The target is the non-catalytic subunit of a class II D-tagatose-bisphosphate aldolase from Gammaproteobacteria.

Target sequence: MNRVIAIVVQPGVEFDHTQIIHYQPQAAKALSDWIKETPMVYEAHSTDYQTRQAYRALVRDHYAILKVGPALTFALREAIFALAQMENELVSPEQRSRVLEVIDEVMLNEPGYWKKYYRPTWSQAMVDIHFSLSDRIRYYWPHPRIRQSVEKLIANLNNVTLPLGLISQFMPVQFERLSEGVLTPTPHNLIIDKIQDVLRAYRFGCTPDVA

Starting minibinder sequence: MFLLIDLGLFKYIDNEDTEKLTKLLELEMKEVEVVPSPKGDGVYIIADNGDIYFFDKDDNLTKVK

Predicted complex (target, then binder):
């Protein structure tokens, strides 16, 4: 690809802890029409959590560079939390990894990566610690206690056959992909495939000839 | 950060699939830019450290730079 000059713009997409502002092609029409007269392209920021059709509209509208922040780590968090829910059904309480409890203990004791960013009331902050779309858990995965708990989670689930009903309940997209024969349901493969949901959505938008 | 996840998350199940997840976690821990391939055969993923990956139509993630 030859060097292309890109202009960074906000195309009206955004997200915060609980909300997503979705792309509106008509609201961006003036920007889209203007750049057609130039050899340049747009770079869109904050494109996390848009629909696959929104990515296609963005690419059509000359946003050829799409910046991704926490959506990938959020998918990792979703996978780990889903696996922890499966563990709760399959493993005795004394053998469980306690991933969610360990995350709570660590993040409450070491609040530096989240406290000034998350919503300020206790109940809001406790929801944000687990579920904020800004996903500040991402800074804590390297913590030794959290790492050890995730290792134990994976080891526990490798020792059992994951019932299809649990996969359907907690990872329904991966359940469909298992049924299509493109995924083997190990904990490792389920995590990879869940993260790749995000990449597949972007790929859909970036490949206009969907065969 | 990705070293810690690689060592901790998959120490128990270290195998050839670990390299694939490591590439995903490297992307996951960074801000990345997604750029359409001119050929329409996938997407380039450009990490802020300069690494470039290609995610093809068959879900293969390959480091290309």
């Amino acid at each position: 690809m030859n060097r292309v000059i890109a202009i960074v713009v906000q195309p009206g997409v955004e997200f915060d802890h609980t909300q997503i502002i979705h792309y509106q092609p008509q609201a961006a029409k003036a920007l889209s029409d203007w750049i057609k007269e130039t050899p340049m392209v747009y770079e869109a920021h904050s494109t996390d959590y848009q629909t696959r059709q929104a990515y296609r509209a963005l690419v059509r509208d000359h946003y050829a560079i799409l910046k991704v922040g926490p959506a990938l780590t959020f998918a990792l968090r979703e996978a780990i939390f889903a696996l922890a829910q499966m563990e709760n059904e399959l493993v005795s309480p004394e053998q469980r990894s306690r991933v969610l409890e360990v995350i709570d203990e660590v993040m409450l004791n070491e609040p530096g990566y989240w406290k000034k960013y998350y919503r300020p009331t206790w109940s809001q902050a406790m929801v944000d610690i687990h579920f904020s779309l800004s996903d500040r858990i991402r800074y804590y995965w390297p913590h030794p206690r959290i790492r050890q708990s995730v290792e134990k989670l994976i080891a526990n689930l490798n020792n059992v056959t994951l019932p299809l009903g649990l996969i359907s309940q907690f990872m329904p997209v991966q359940f469909e992909r298992l049924s299509e024969g493109v995924l083997t349901p190990t904990p490792h493969n389920l995590i990879i495939d869940k993260i790749q949901d995000v990449l597949r959505a972007y790929r859909f938008g970036c490949t206009p000839d969907v065969a | 950060m990705f070293l810690l996840i690689d060592l901790g998350l998959f120490k128990y199940i270290d195998n050839e699939d670990t390299e694939k997840l490591t590439k995903l976690l490297e992307l996951e821990m960074k801000e990345v830019e997604v750029v359409p391939s001119p050929k329409g055969d996938g997407v380039y993923i450009i990490a802020d450290n300069g690494d470039i990956y290609f995610f093809d139509k068959d879900d293969n993630l390959t480091k290309v730079k």

All structures and binding effects here are computed predictions that only experiments could confirm.

What happens when the binder's methionine 1 and valine 32 both change to phenylalanine? Predicted binding is about the same, so the starting design remains the current lead. Residue 1 moves from the target's Pro142 to Leu72, and residue 32 from the target's Val68 to that same leucine. Although the binder shifts, the hydrogen bond between the backbones of residue 32 and Val68 survives, suggesting that this strand pairing tolerates a larger hydrophobic side chain.

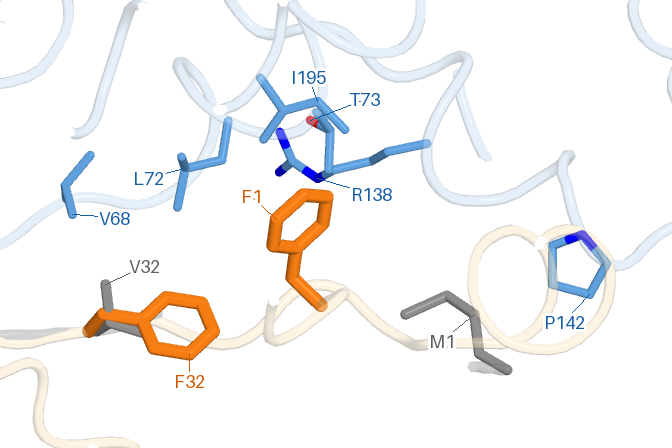
Valine 32 and methionine 1 to phenylalanine near Val68, Leu72 and Pro142, with old side chains gray, new ones orange and target residues blue. Throughout, dashed lines are the polar contacts of just the one model drawn; some don't hold up in repeat predictions, and the text doesn't count them.

How about isoleucine 5 to leucine with aspartate 59 to asparagine? The pair underperforms in silico, and no reliable bound arrangement emerges. The binder's Ile5 has no steady contact, whereas its Asp59 forms salt bridges with the target's Arg177, Arg200 and Arg203. Removing that charge is a plausible cause, but the trial does not separate the two substitutions.

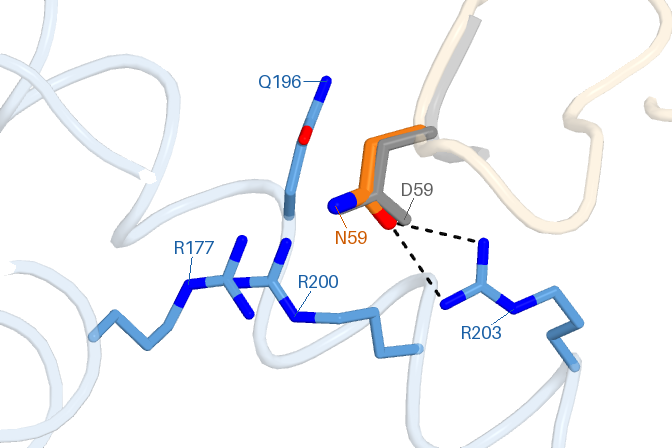
Aspartate 59 to asparagine, with the target's Arg177, Arg200 and Arg203.

What does valine 32 to arginine do? It is predicted to weaken binding, and the binder can no longer be placed with confidence. Valine suits a strand and lies against the target's nonpolar Val68, where a long, charged side chain is probably hard to accommodate.

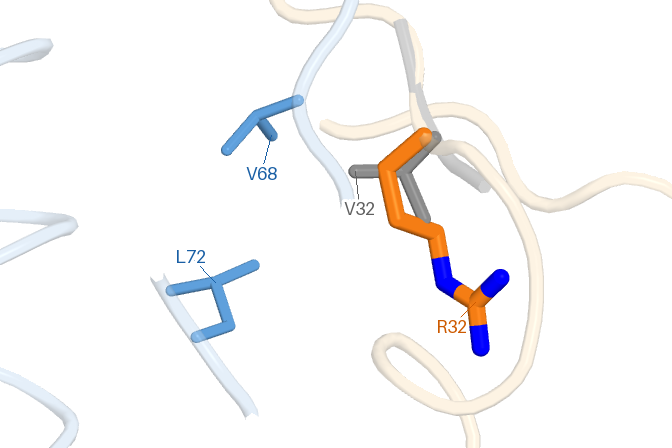
Valine 32 to arginine, beside the target's Val68 and Leu72.

And valine 32 to serine, together with leucine 7 to phenylalanine? The predicted effect is negative, again with an uncertain placement. The binder's Leu7, in a loop, only grazes the target's Arg147 and Glu151, while a small, polar serine would offer the target's Val68 little hydrophobic surface. This fits a preference for nonpolar residues at 32, though either substitution could be responsible.

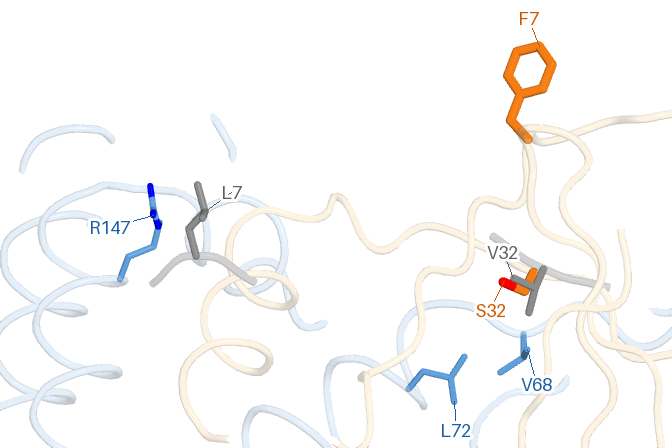
Valine 32 to serine and leucine 7 to phenylalanine, with the target's Val68, Leu72 and Arg147.

How does valine 43 to isoleucine, in the binder's second strand, fare? It outperforms the starting design in silico and becomes the current lead. Isoleucine keeps valine's contacts with the target's Arg203 and Cys206 and also reaches Tyr202, so its extra carbon appears to fill space along that helix. The binder shifts as well, and its Glu33 gains a salt bridge to the target's Lys67.

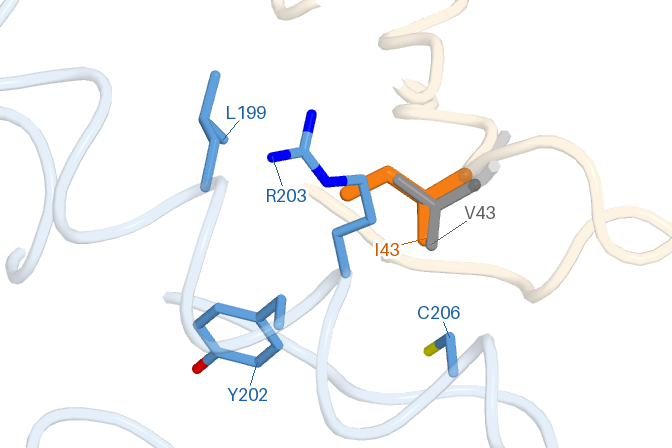
Valine 43 to isoleucine, among the target's Leu199, Tyr202, Arg203 and Cys206.

What if two acids become amides, aspartate 6 to asparagine and glutamate 28 to glutamine? This is predicted to strengthen binding, and both are carried forward. Residue 6 has no steady contact in either form. On the binder's helix, the previously unengaged residue 28 now hydrogen-bonds to the backbone of the target's Leu72 and nestles among Leu72, Thr73, Leu76 and Ile195. A neutral amide is probably easier to bury there than a charge, though its effect is not isolated. As the binder resettles, its Leu9 meets the target's Val150, and its Leu24 the target's Ile192.

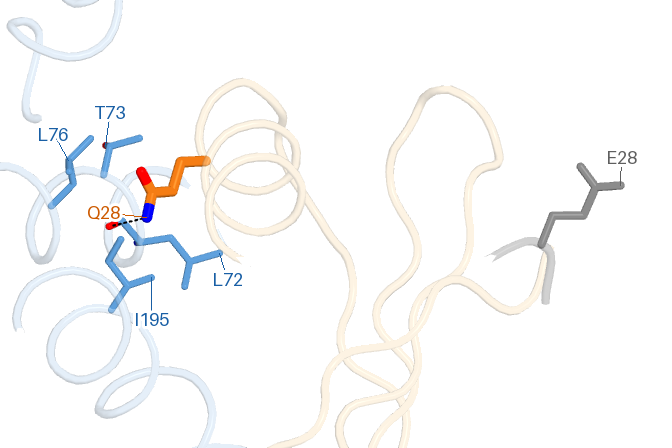
Glutamate 28 to glutamine near the target's Leu72, Thr73, Leu76 and Ile195, with the old binder overlaid on the new pose.

What comes of two loop substitutions, leucine 7 to isoleucine and lysine 30 to glutamine? The predicted effect is positive, making this the current lead. Where Leu7 has no steady partner, Ile7 rests against the target's Trp141 and Pro142, while residue 30 stays unengaged. The binder's Leu9 adds contact with the target's Ile154 and a backbone hydrogen bond to His188, and the binder's Lys20 hydrogen-bonds to the target's Gln196. Isoleucine's different branching may help seat the loop, although Gln30 could contribute indirectly.

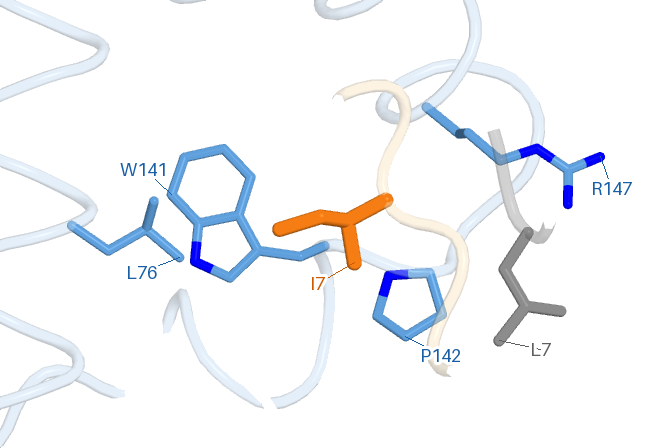
Leucine 7 to isoleucine near the target's Trp141 and Pro142, with the old binder overlaid on the new pose.

What about asparagine 6 to aspartate on its own? It underperforms the current lead by a wide margin in silico. Residue 6 leaves the target's Arg147 for Pro142, forming no salt bridge despite its new charge. Farther off, the binder's Lys20 loses its hold on the target's Ile192 and Gln196, so the cost may be spread beyond the loop.

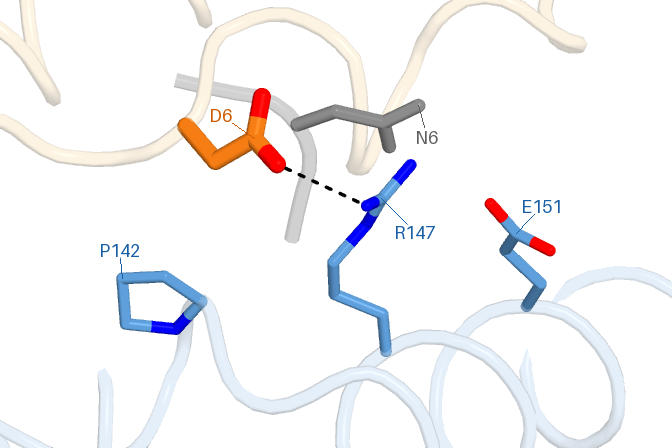
Asparagine 6 to aspartate, with the target's Pro142, Arg147 and Glu151.

Does shortening a loop side chain, glutamate 31 to aspartate, matter? The predicted effect is neutral, and the substitution is not kept. Glu31 forms a salt bridge with the target's Lys67, whereas Asp31 pairs with the target's Arg138 and touches Gly69. One charge pair seems to stand in for the other.

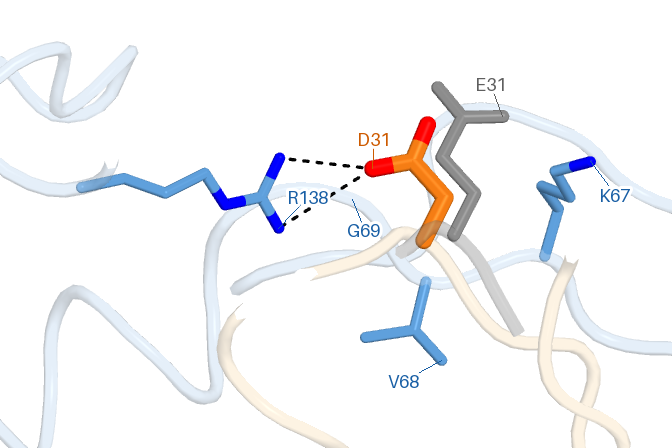
Glutamate 31 to aspartate, with the target's Lys67, Gly69 and Arg138.

How do isoleucine 7 to aspartate, tyrosine 12 to threonine and valine 34 to isoleucine act together? They are predicted to weaken binding greatly. Ile34 retains the backbone pairing with the target's Leu66 and the contact with Tyr202, and adds Val68. The binder's early loop, however, lets go of the target: residue 7 loses Trp141 and Pro142, residue 12 loses Ala155, and Leu9 loses Val150, Ile154 and His188. Smaller, more polar loop residues are a plausible cause, but none is tested alone.

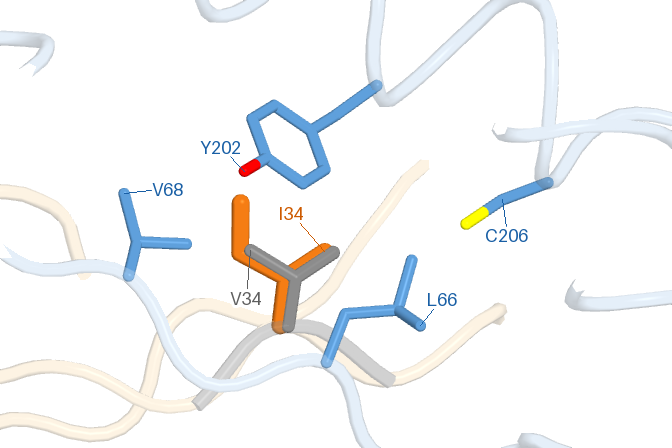
Valine 34 to isoleucine, beside the target's Leu66, Val68 and Tyr202.

What happens when asparagine 6 to aspartate is paired with phenylalanine 55 to tyrosine? The predicted effect is strongly negative. Asp6 only brushes the target's Pro142 and Arg147. In the binder's third strand, Tyr55 keeps contact with the target's Gln196, Leu199 and Arg203 but loses Arg200. Since Asp6 alone already does much worse in this background, the trial says little about tyrosine's added hydroxyl.

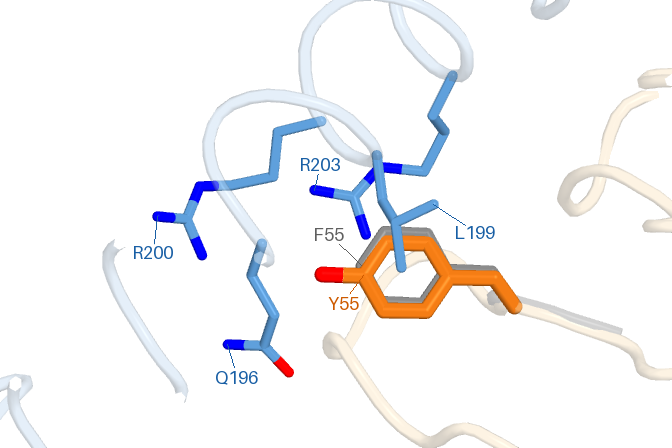
Phenylalanine 55 to tyrosine, with the target's Gln196, Leu199, Arg200 and Arg203.

What does leucine 25 to asparagine do in the binder's helix? This variant underperforms in silico. Leu25 makes only glancing contact with the target's Leu76, and Asn25 has no steady partner. Yet the binder shifts, separating its Ile7 from the target's Trp141 and its Leu9 from the target's Val150 and Ile154. Leucine's hydrophobic bulk may help hold the helix and loop in position.

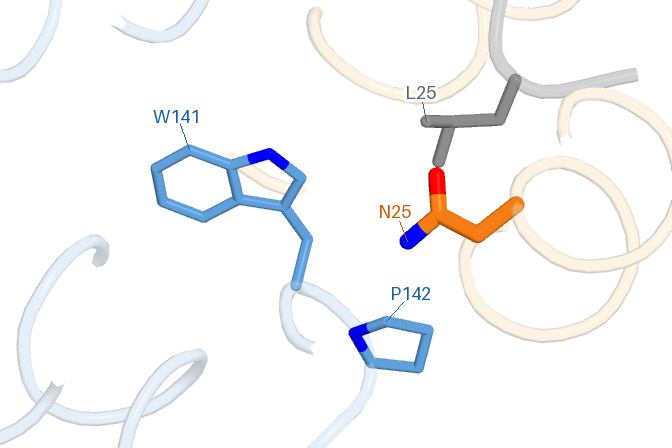
Leucine 25 to asparagine with the target's Trp141 and Pro142, the old binder overlaid on the new pose.

What follows from isoleucine 7 to glutamate, glutamine 28 to threonine and aspartate 59 to asparagine? Predicted binding hardly changes, and the current lead stays. Glu7 loses the target's Trp141 and Pro142, and the binder's Leu9 loses its partners too. Thr28 remains against the target's Leu72, Thr73 and Leu76 but gives up the hydrogen bond and Ile195, while Asn59 trades salt bridges for hydrogen bonds to the target's Gln196 and Arg203. New contacts from the binder's Leu21 and Leu25 may compensate, but the contacts do not fully explain why so much loss is tolerated.

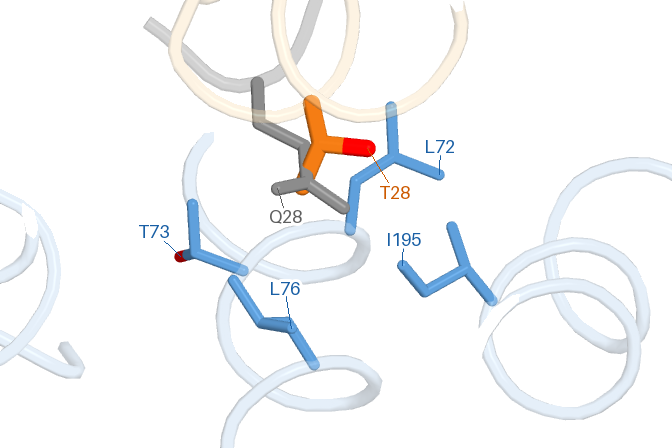
Glutamine 28 to threonine, among the target's Leu72, Thr73, Leu76 and Ile195.

Does moving a side-chain branch, isoleucine 43 to leucine, make a difference? It is predicted to weaken binding. Both residues touch the target's Tyr202, Arg203 and Cys206, but the binder shifts, and its Leu9, Tyr12 and Lys20 lose interactions with the target's Val150, Ala155 and Gln196, respectively. Shape at position 43 appears to influence how distant parts of the binder sit.

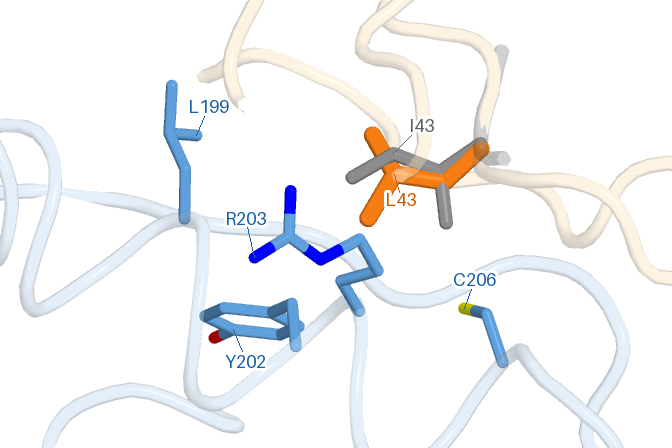
Isoleucine 43 to leucine, with the target's Tyr202, Arg203 and Cys206.

How does the combination of asparagine 6 to aspartate, lysine 23 to leucine and glutamate 33 to serine fare? It outperforms the current lead in silico, and all three are kept. Asp6 only skims the target's Pro142 and Arg147, and helix residue 23 has no steady contact before or after. Glu33 touches the target's Ile65 and pairs with Lys67, but also lies near the target's Glu43. Ser33 hydrogen-bonds to Lys67 without that repulsion, which may outweigh the salt bridges lost from binder positions 31 and 33. Given Asp6's earlier showing, the gain probably comes from one or both of its companions.

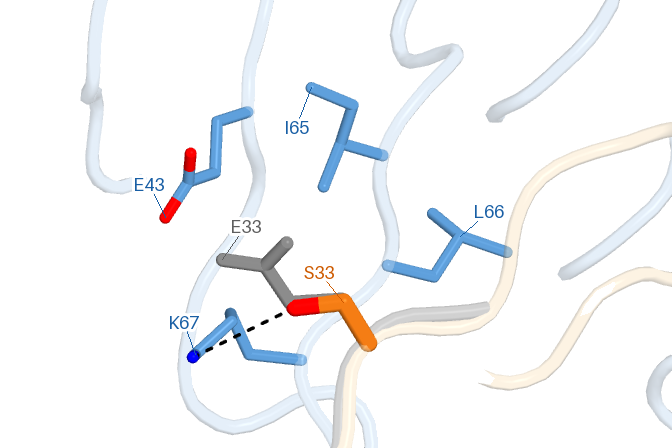
Glutamate 33 to serine, with the target's Glu43, Ile65 and Lys67.

What about isoleucine 7 to leucine with serine 33 to threonine? The pair is predicted to weaken binding sharply. Thr33 keeps the hydrogen bond to the target's Lys67 and also leans against it, but Leu7 loses the target's Trp141 and Pro142. The binder's Val35 also parts from the target's Ile65, and its Asp48 loses a salt bridge to Lys67. A loosened loop, a disturbance around the strand, or both could account for this.

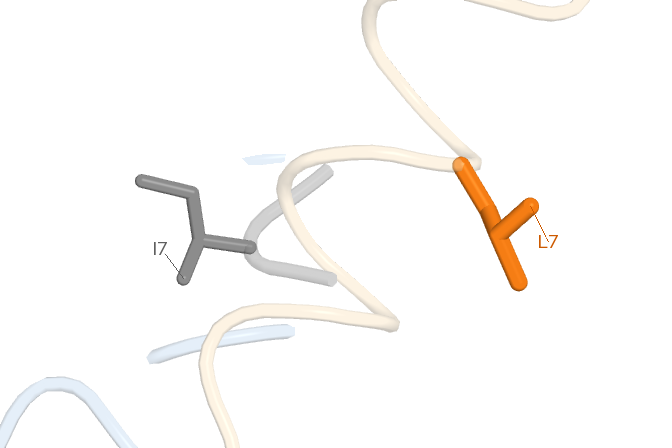
Isoleucine 7 to leucine, with the old binder overlaid on the new pose and no target residue near enough to draw.

What do leucine 25 to arginine and glutamate 31 to glycine do? Their predicted effect is large and negative, so neither is kept. Arg25 loses leucine's light touch on the target's Leu76, and Gly31 only grazes the target's Lys67, Val68 and Gly69. The binder shifts, pulling its Ile7 off the target's Pro142 and its Leu9 off Val150 and His188. This echoes the earlier polar replacement of Leu25, though glycine's flexibility may add to the cost.

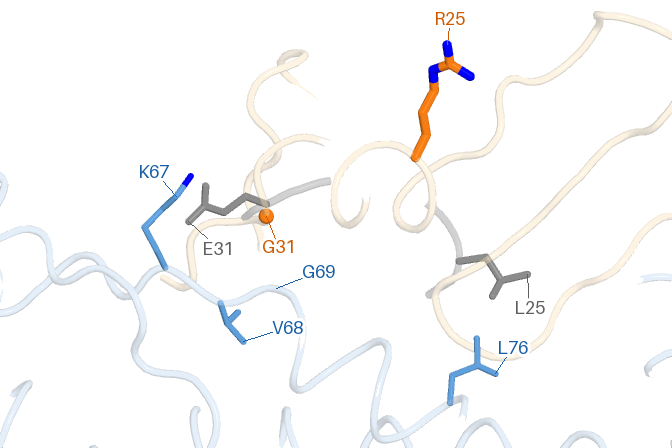
Glutamate 31 to glycine and leucine 25 to arginine, with the target's Lys67, Val68, Gly69 and Leu76.

The best design overall carries leucine 7 to isoleucine, lysine 23 to leucine, glutamate 28 to glutamine, lysine 30 to glutamine, glutamate 33 to serine and valine 43 to isoleucine, with position 6 back at its original aspartate. It far outperforms the start in silico, and its interface is confidently predicted.

Final sequence: MFLLIDIGLFKYIDNEDTEKLTLLLELQMQEVSVVPSPKGDGIYIIADNGDIYFFDKDDNLTKVK

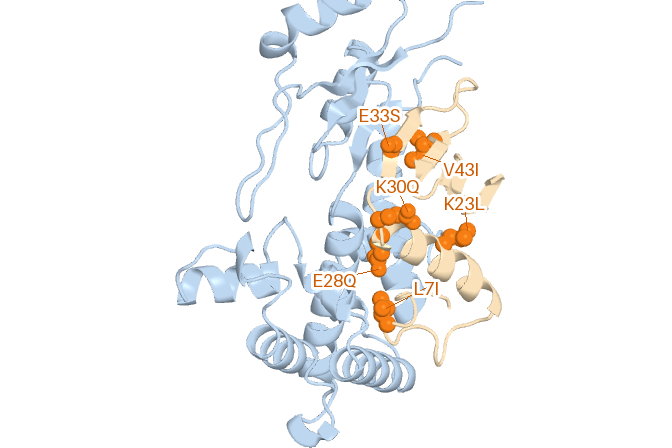
The final complex, with the target pale blue, the binder pale orange and side chains that differ from the start as orange spheres.

The predictions favor a binder that pairs a strand with this target and covers the neighboring helices with well-fitted nonpolar side chains. The binder's Val32 and Val34 supply backbone hydrogen bonds to the target's Val68 and Leu66, and position 32 does best when hydrophobic. The binder's Ile43 and Phe55 cover the target helix running through Gln196 to Cys206, with isoleucine preferred over valine or leucine at 43. In the early loop, the best design sets Ile7 against the target's Trp141 and Pro142, and Leu9 against the target's Val150 and Ile154.

Among the binder's polar positions, the favored combinations have neutral glutamine at 28, beside the target's Leu72, and small, uncharged serine at 33, near the target's Glu43 and Lys67. Asp59 complements the target's arginine cluster, although one variant loses it, Ile7 and Gln28 together at little predicted cost. The predictions argue against arginine at 32 and polar replacements for Leu25, and they call for caution with aspartate at 6, which is costly alone in one background yet present in the best design.